Interviewer: The target is Killer protein: MAIVSFKHKGLKLFYTTGSTKAIRPDHVKKLRVILTALTSATTPDMLRAPAFKMHPLKGELTGYYSIWVNGNWRVTFRFIGTDVELVDYQDYH

The starting binder is a nanobody: QVQLVESGGGLVQAGGSLRLSCAASGFTEPPYEMAWYRQAPGKEREWVAAIFLGLGVTRYADSVKGRFTISRDNAKNTVYLQMNSLKPEDTAVYYCNVKVITDGGRTEEYWGQGTQVTVSA

With residues numbered sequentially along each chain, how does it sit?

Designer: Its CDR1 Tyr32 hydrogen-bonds to the backbone of target Ile3 and rests against Tyr15 and Thr16. CDR2 covers target Tyr15 and the helical residues Leu35, Thr36 and Thr39, while CDR3 reaches target Val4, Phe6 and Lys12. All structures and outcomes here are computed, not measured, and real binding may differ.

Interviewer: What does the first round, p.Val57Thr, do?

Designer: Binder Val57 in CDR2 lies against target Thr36. Computed binding goes down, and the complex has no reliable pose. Threonine has nearly valine's shape, so the contact may prefer a nonpolar surface.

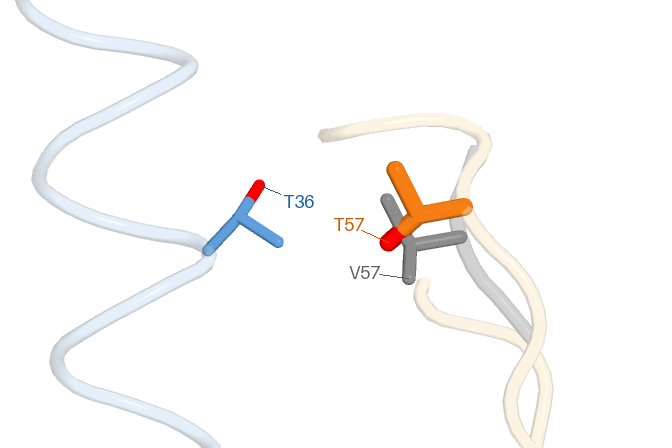
The p.Val57Thr change beside target Thr36, with the old side chain gray, the new one orange and target residues blue. Dashes in these pictures mark polar contacts in a single prediction; only those that persist from model to model count as bonds in the text.

Interviewer: And p.Gly54Leu?

Designer: Binder Gly54 in CDR2 grazes target Phe14 through Gly18, plus Arg32. The change brings a large predicted loss and an uncertain placement. Leucine may crowd this close approach.

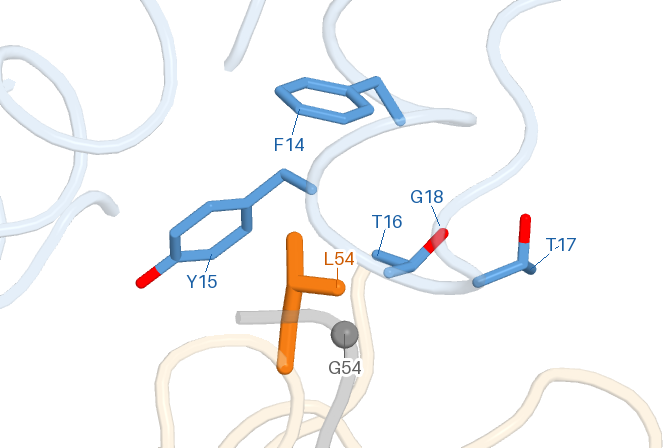
The p.Gly54Leu change beside target Phe14 through Gly18.

Interviewer: What about p.Phe52Val?

Designer: The binder's Phe52 ring, also in CDR2, leans on target Thr39. Valine is predicted to be damaging. With no dependable pose, the cause is unclear.

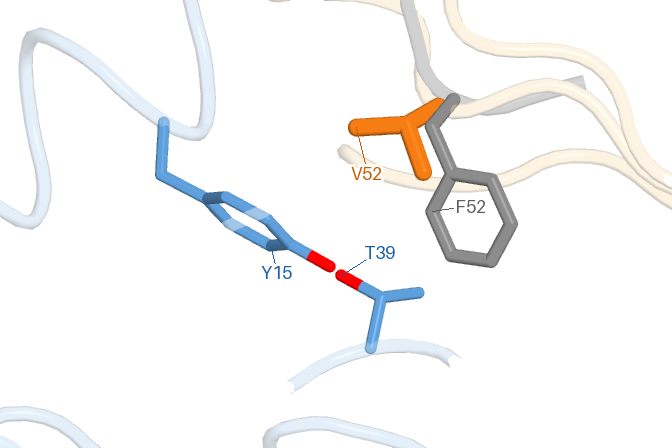
The p.Phe52Val change near target Tyr15 and Thr39.

Interviewer: How does p.Gly54Phe/p.Leu55Gly/p.Asp103Leu fare?

Designer: Alongside Gly54, binder Leu55 nestles against target Tyr15 and Leu35, while Asp103 in CDR3 only brushes target Lys12. Computed binding falls and the pose is unsettled. Removing leucine's hydrophobic contact could contribute, but the changes aren't separated.

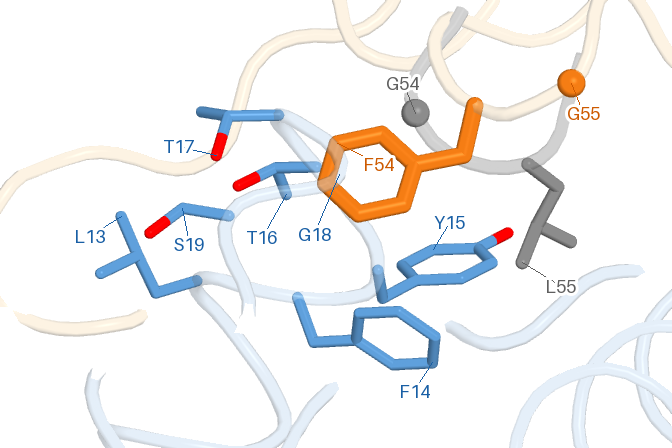
The p.Gly54Phe/p.Leu55Gly changes laid onto the earlier pose, near target Leu13 through Ser19.

Interviewer: Next is p.Tyr32Asn/p.Phe52Asn/p.Leu55Trp.

Designer: These binder residues meet target Ile3, Tyr15, Thr16, Leu35 and Thr39 between them. The result is a predicted loss, without a trustworthy pose. Trading rings for small polar groups while enlarging position 55 plausibly spoils the fit.

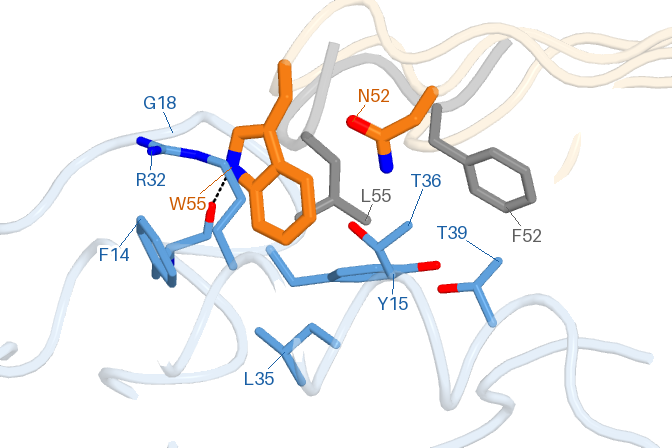
The p.Phe52Asn/p.Leu55Trp changes near target Tyr15, Leu35 and Thr39.

Interviewer: What about p.Gly54Phe alone?

Designer: Binder Gly54 still skims target Phe14 through Gly18. Computed binding goes down and placement is doubtful. As with leucine, there may be too little room.

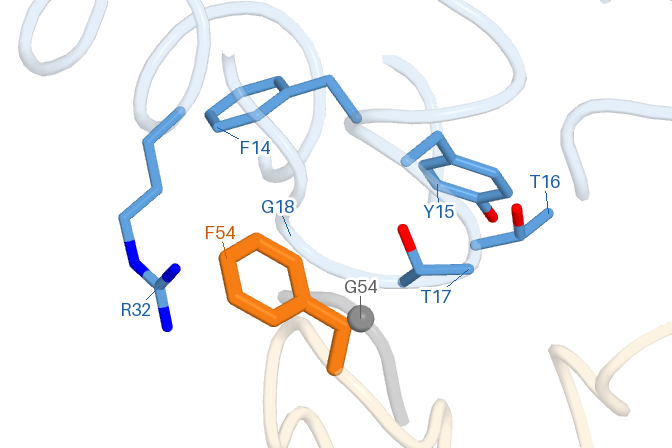
The p.Gly54Phe change beside target Phe14 through Gly18 and Arg32.

Interviewer: And p.Lys99His/p.Thr102Asp/p.Gly105Leu, in CDR3?

Designer: Binder Lys99 grazes target Ala2, Thr102's backbone hydrogen-bonds to target Lys12, and Gly105 hovers by target Val4 through Phe6. Together the changes are predicted to be damaging. No clear pose emerges to explain why, so the start remains the running best.

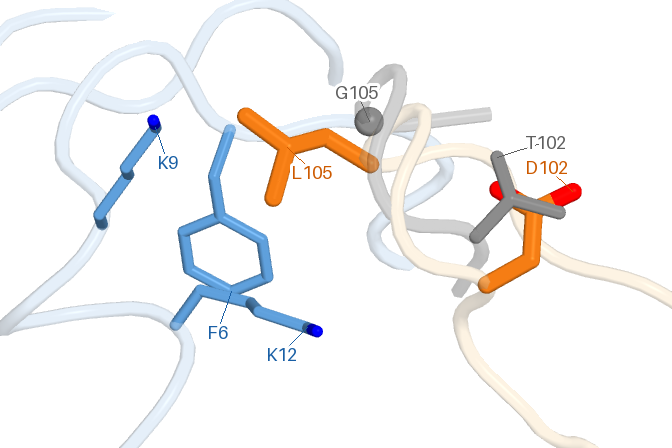
The p.Thr102Asp/p.Gly105Leu changes near target Phe6, Lys9 and Lys12.

Interviewer: What happens with p.Gly105Arg?

Designer: Binder Gly105 makes only glancing contact with target Val4, Ser5 and Phe6. The change gives a large predicted gain and becomes the running best. Arginine lies against target Ser5 and Leu86, despite the like charge of target Arg78 nearby. Binder Gly54 gains a backbone hydrogen bond with target Thr16, and Ile101 reaches target Tyr15, while the hydrogen bonds from binder Tyr32, Thr102 and Thr107 disappear. The long side chain may help by covering more surface and resettling the loops.

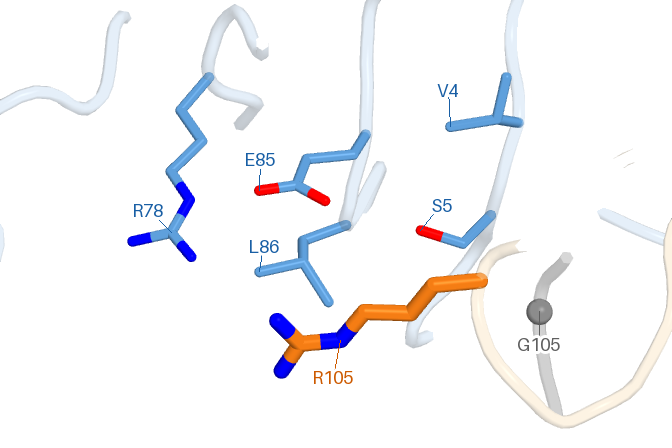
The p.Gly105Arg change near target Ser5, Arg78 and Leu86, with the old binder laid onto the new pose.

Interviewer: On that design, what does p.Glu33Tyr/p.Phe52Ala/p.Thr107Ser do?

Designer: Binder Glu33 in CDR1 has no consistent partner, Phe52 leans on target Thr39, and Thr107 now just brushes target Ile3 and Val4. Computed binding goes up, and the trio is carried forward. The pose shifts: Tyr33 hydrogen-bonds to the backbone of target Met1 and touches Ala2, Ala52 meets target Tyr15, and Ser107 pairs backbones with target Val4.

Binder Tyr32 regains its bond to target Ile3, framework Trp47 reaches target Met1, and Leu55 reaches target Phe14. Some contacts go, including Gly54's new bond. A better grip on the target's N-terminus may explain the gain, though no single change can be credited. Evidently position 52 can do without a ring in this setting.

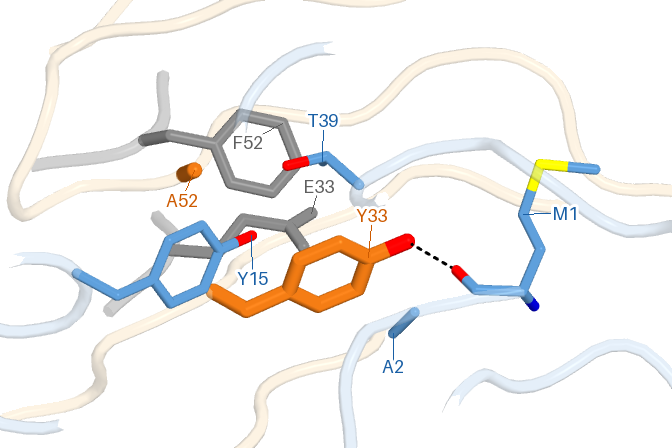
The p.Glu33Tyr/p.Phe52Ala changes near target Met1, Ala2, Tyr15 and Thr39.

Interviewer: How about p.Val57Lys/p.Arg106Glu/p.Ser107Glu?

Designer: Binder Val57 touches target Thr36, Arg106 and Ser107 both lie against target Val4, and Arg106 forms a salt bridge with target Glu85. The predicted loss is large, with no credible pose. Putting acidic residues near Glu85 could turn attraction into repulsion, though Lys57 may also contribute.

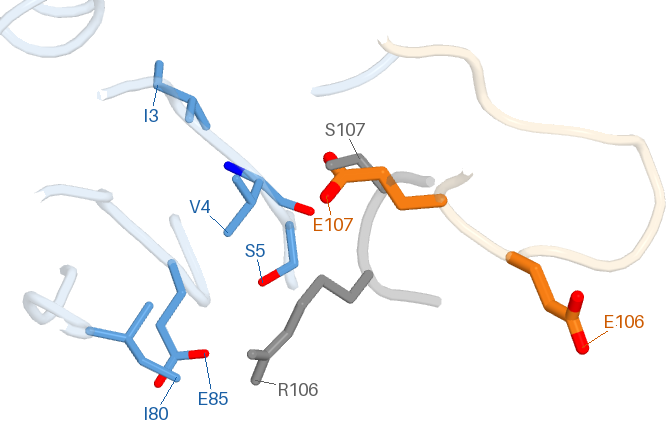
The p.Arg106Glu/p.Ser107Glu changes laid onto the earlier pose, near target Val4 and Glu85.

Interviewer: And p.Tyr32Gln/p.Val57His/p.Arg106Thr?

Designer: Binder Tyr32 holds target Ile3, Tyr15 and Thr16, Val57 meets Thr36, and Arg106 engages Val4 and Glu85. Computed binding drops sharply. Gln32 keeps only Thr16, His57 still touches Thr36, and Thr106 has no lasting contact. Binder Ser107 also loses its backbone pairing. These losses seem to outweigh additions such as a salt bridge from binder Lys99 to target Asp83.

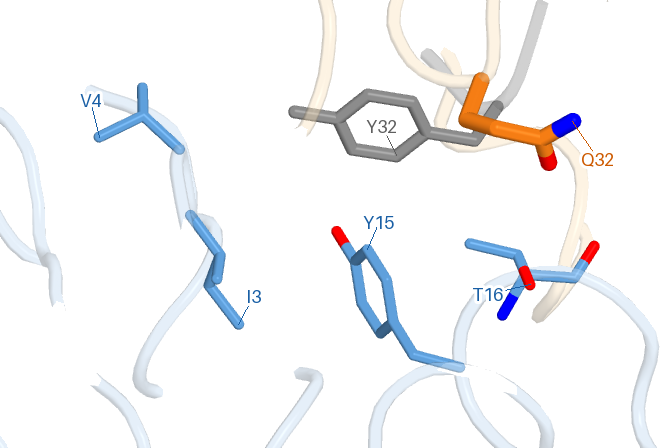
The p.Tyr32Gln change near target Ile3, Val4, Tyr15 and Thr16.

Interviewer: What does p.Gly54Thr do?

Designer: In this pose, binder Gly54 skims target Tyr15 through Gly18. Threonine is predicted to be very damaging. It hydrogen-bonds to the backbones of Tyr15 and Thr16 and presses on Thr16 and Thr17, but binder Leu55 loses target Phe14 and the Arg106 salt bridge breaks. Even a side chain that finds partners here may disturb the wider fit.

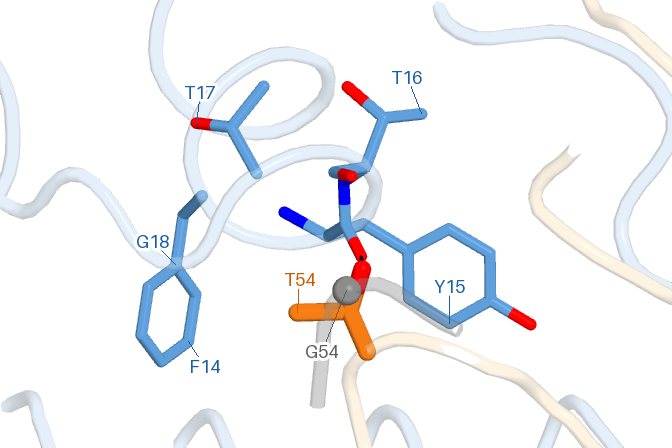
The p.Gly54Thr change beside target Phe14 through Gly18.

Interviewer: And p.Asp103Glu?

Designer: Binder Asp103 now forms a salt bridge with target Lys12. The change is predicted to be tolerated, with binding about level, and is not kept. Glutamate finds no stable partner, suggesting that this bridge contributes little.

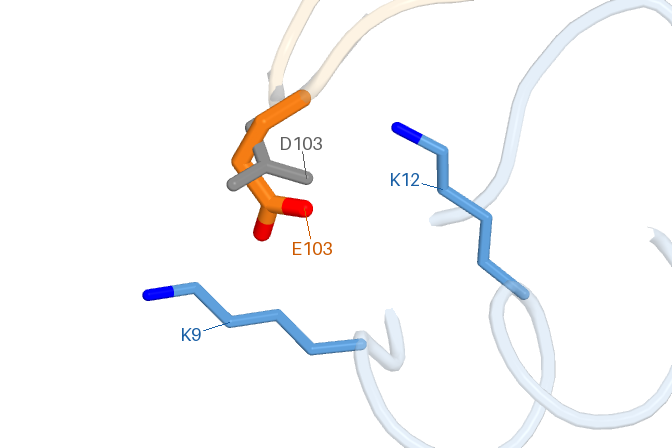
The p.Asp103Glu change near target Lys9 and Lys12.

Interviewer: What about p.Arg59Gln?

Designer: Binder Arg59 in CDR2 hydrogen-bonds to the backbone of target Thr36 and lies along Thr36 and Ser40. This is a predicted loss. Glutamine retains only the Ser40 contact, probably because it lacks arginine's reach.

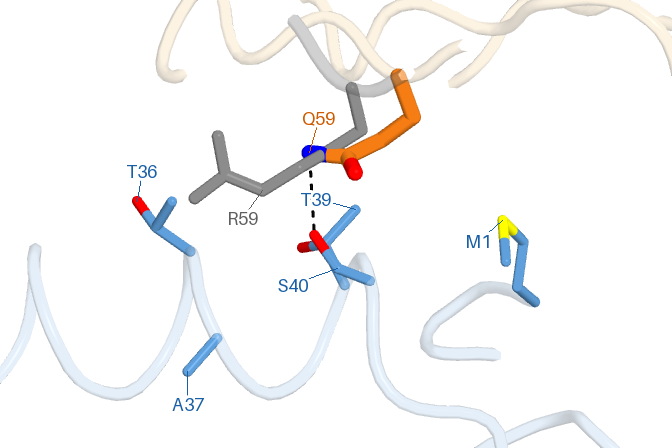
The p.Arg59Gln change near target Thr36, Thr39 and Ser40.

Interviewer: How does p.Lys99Arg fare?

Designer: Binder Lys99 rests against target Ala2. Arginine is predicted to be advantageous and joins the running best. It keeps Ala2 and adds a salt bridge with target Asp83. Both residues are positive, so the longer, broader guanidinium tip probably makes the difference.

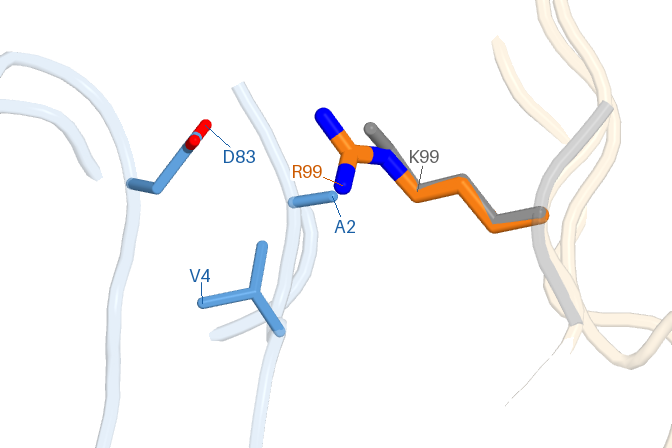
The p.Lys99Arg change near target Ala2, Val4 and Asp83.

Interviewer: Then p.Tyr33Phe/p.Val57Gly/p.Arg59Gly?

Designer: Binder Tyr33 holds target Met1 and Ala2, Val57 meets Thr36, and Arg59 now touches Thr39 and hydrogen-bonds to Ser40. Computed binding falls steeply, leaving the pose uncertain. Stripping the hydroxyl and both CDR2 side chains likely removes too much contact, but their shares are unknown.

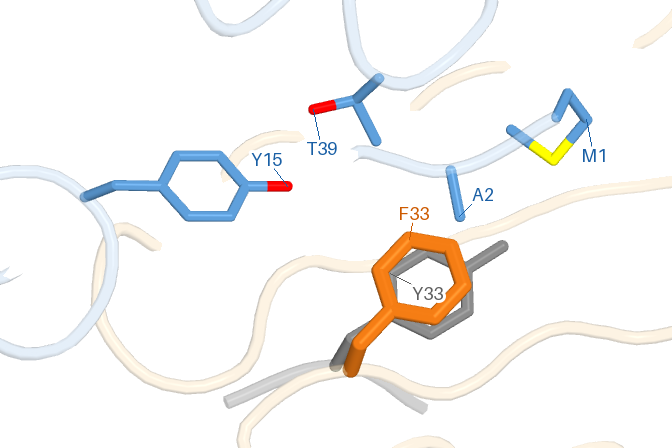
The p.Tyr33Phe change near target Met1, Ala2, Tyr15 and Thr39.

Interviewer: And p.Tyr33Trp?

Designer: Binder Tyr33 hydrogen-bonds to the backbone of target Met1 and touches Ala2. The outcome is a predicted loss. Tryptophan contacts Met1, Ala2 and Thr39 but lacks that bond. Binder framework Tyr37 also loses its bond to Met1, and Trp47 loses target Ser40. Extra bulk apparently cannot replace those polar contacts.

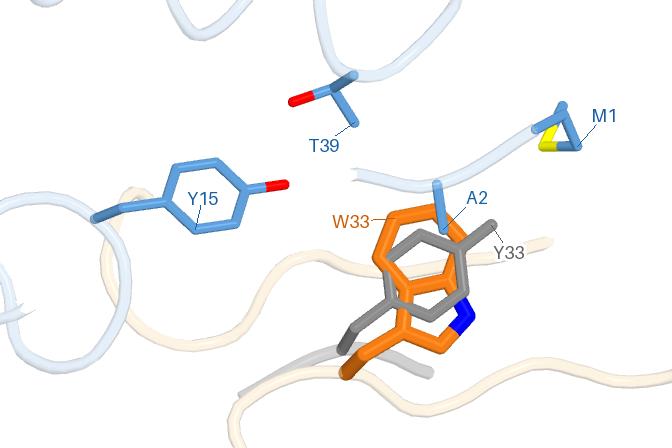
The p.Tyr33Trp change near target Met1, Ala2 and Thr39.

Interviewer: Which design is best overall?

Designer: The one carrying p.Glu33Tyr/p.Phe52Ala/p.Lys99Arg/p.Gly105Arg/p.Thr107Ser, with a confidently modelled interface and a large predicted gain over the start: QVQLVESGGGLVQAGGSLRLSCAASGFTEPPYYMAWYRQAPGKEREWVAAIALGLGVTRYADSVKGRFTISRDNAKNTVYLQMNSLKPEDTAVYYCNVRVITDGRRSEEYWGQGTQVTVSA

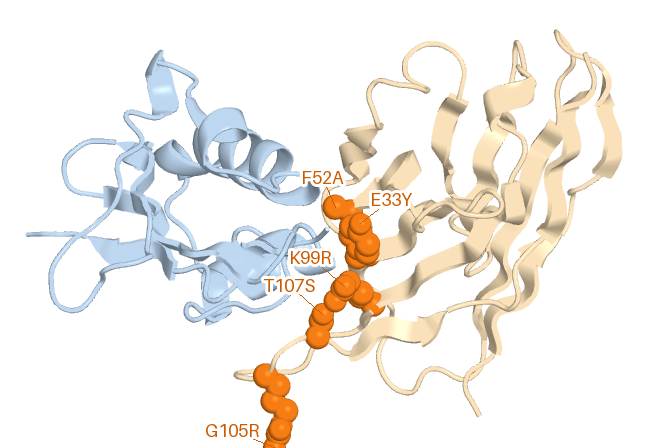
The final complex, with the target pale blue, the binder pale orange and side chains that differ from the start as orange spheres.

Interviewer: What does this target want from a binder?

Designer: The predictions favor hydrogen bonds to its N-terminal backbone, from binder Tyr32, Tyr33, Tyr37 and the backbone of Ser107. They favor arginines at binder positions 99 and 106, facing target Asp83 and Glu85. Arg105 brings a large predicted gain too, although it is not among the final design's main contacts.

Across the target's helices, the predictions favor nonpolar binder Leu55 and Val57 against target Phe14, Tyr15, Leu35 and Thr36, with long Arg59 reaching target Ser40. Ala52 suits the shifted pose, though it appears only in combination. They argue against a side chain at binder position 54, threonine at 57, shortening 59, enlarging Tyr33 and, less certainly, acidic residues near target Glu85.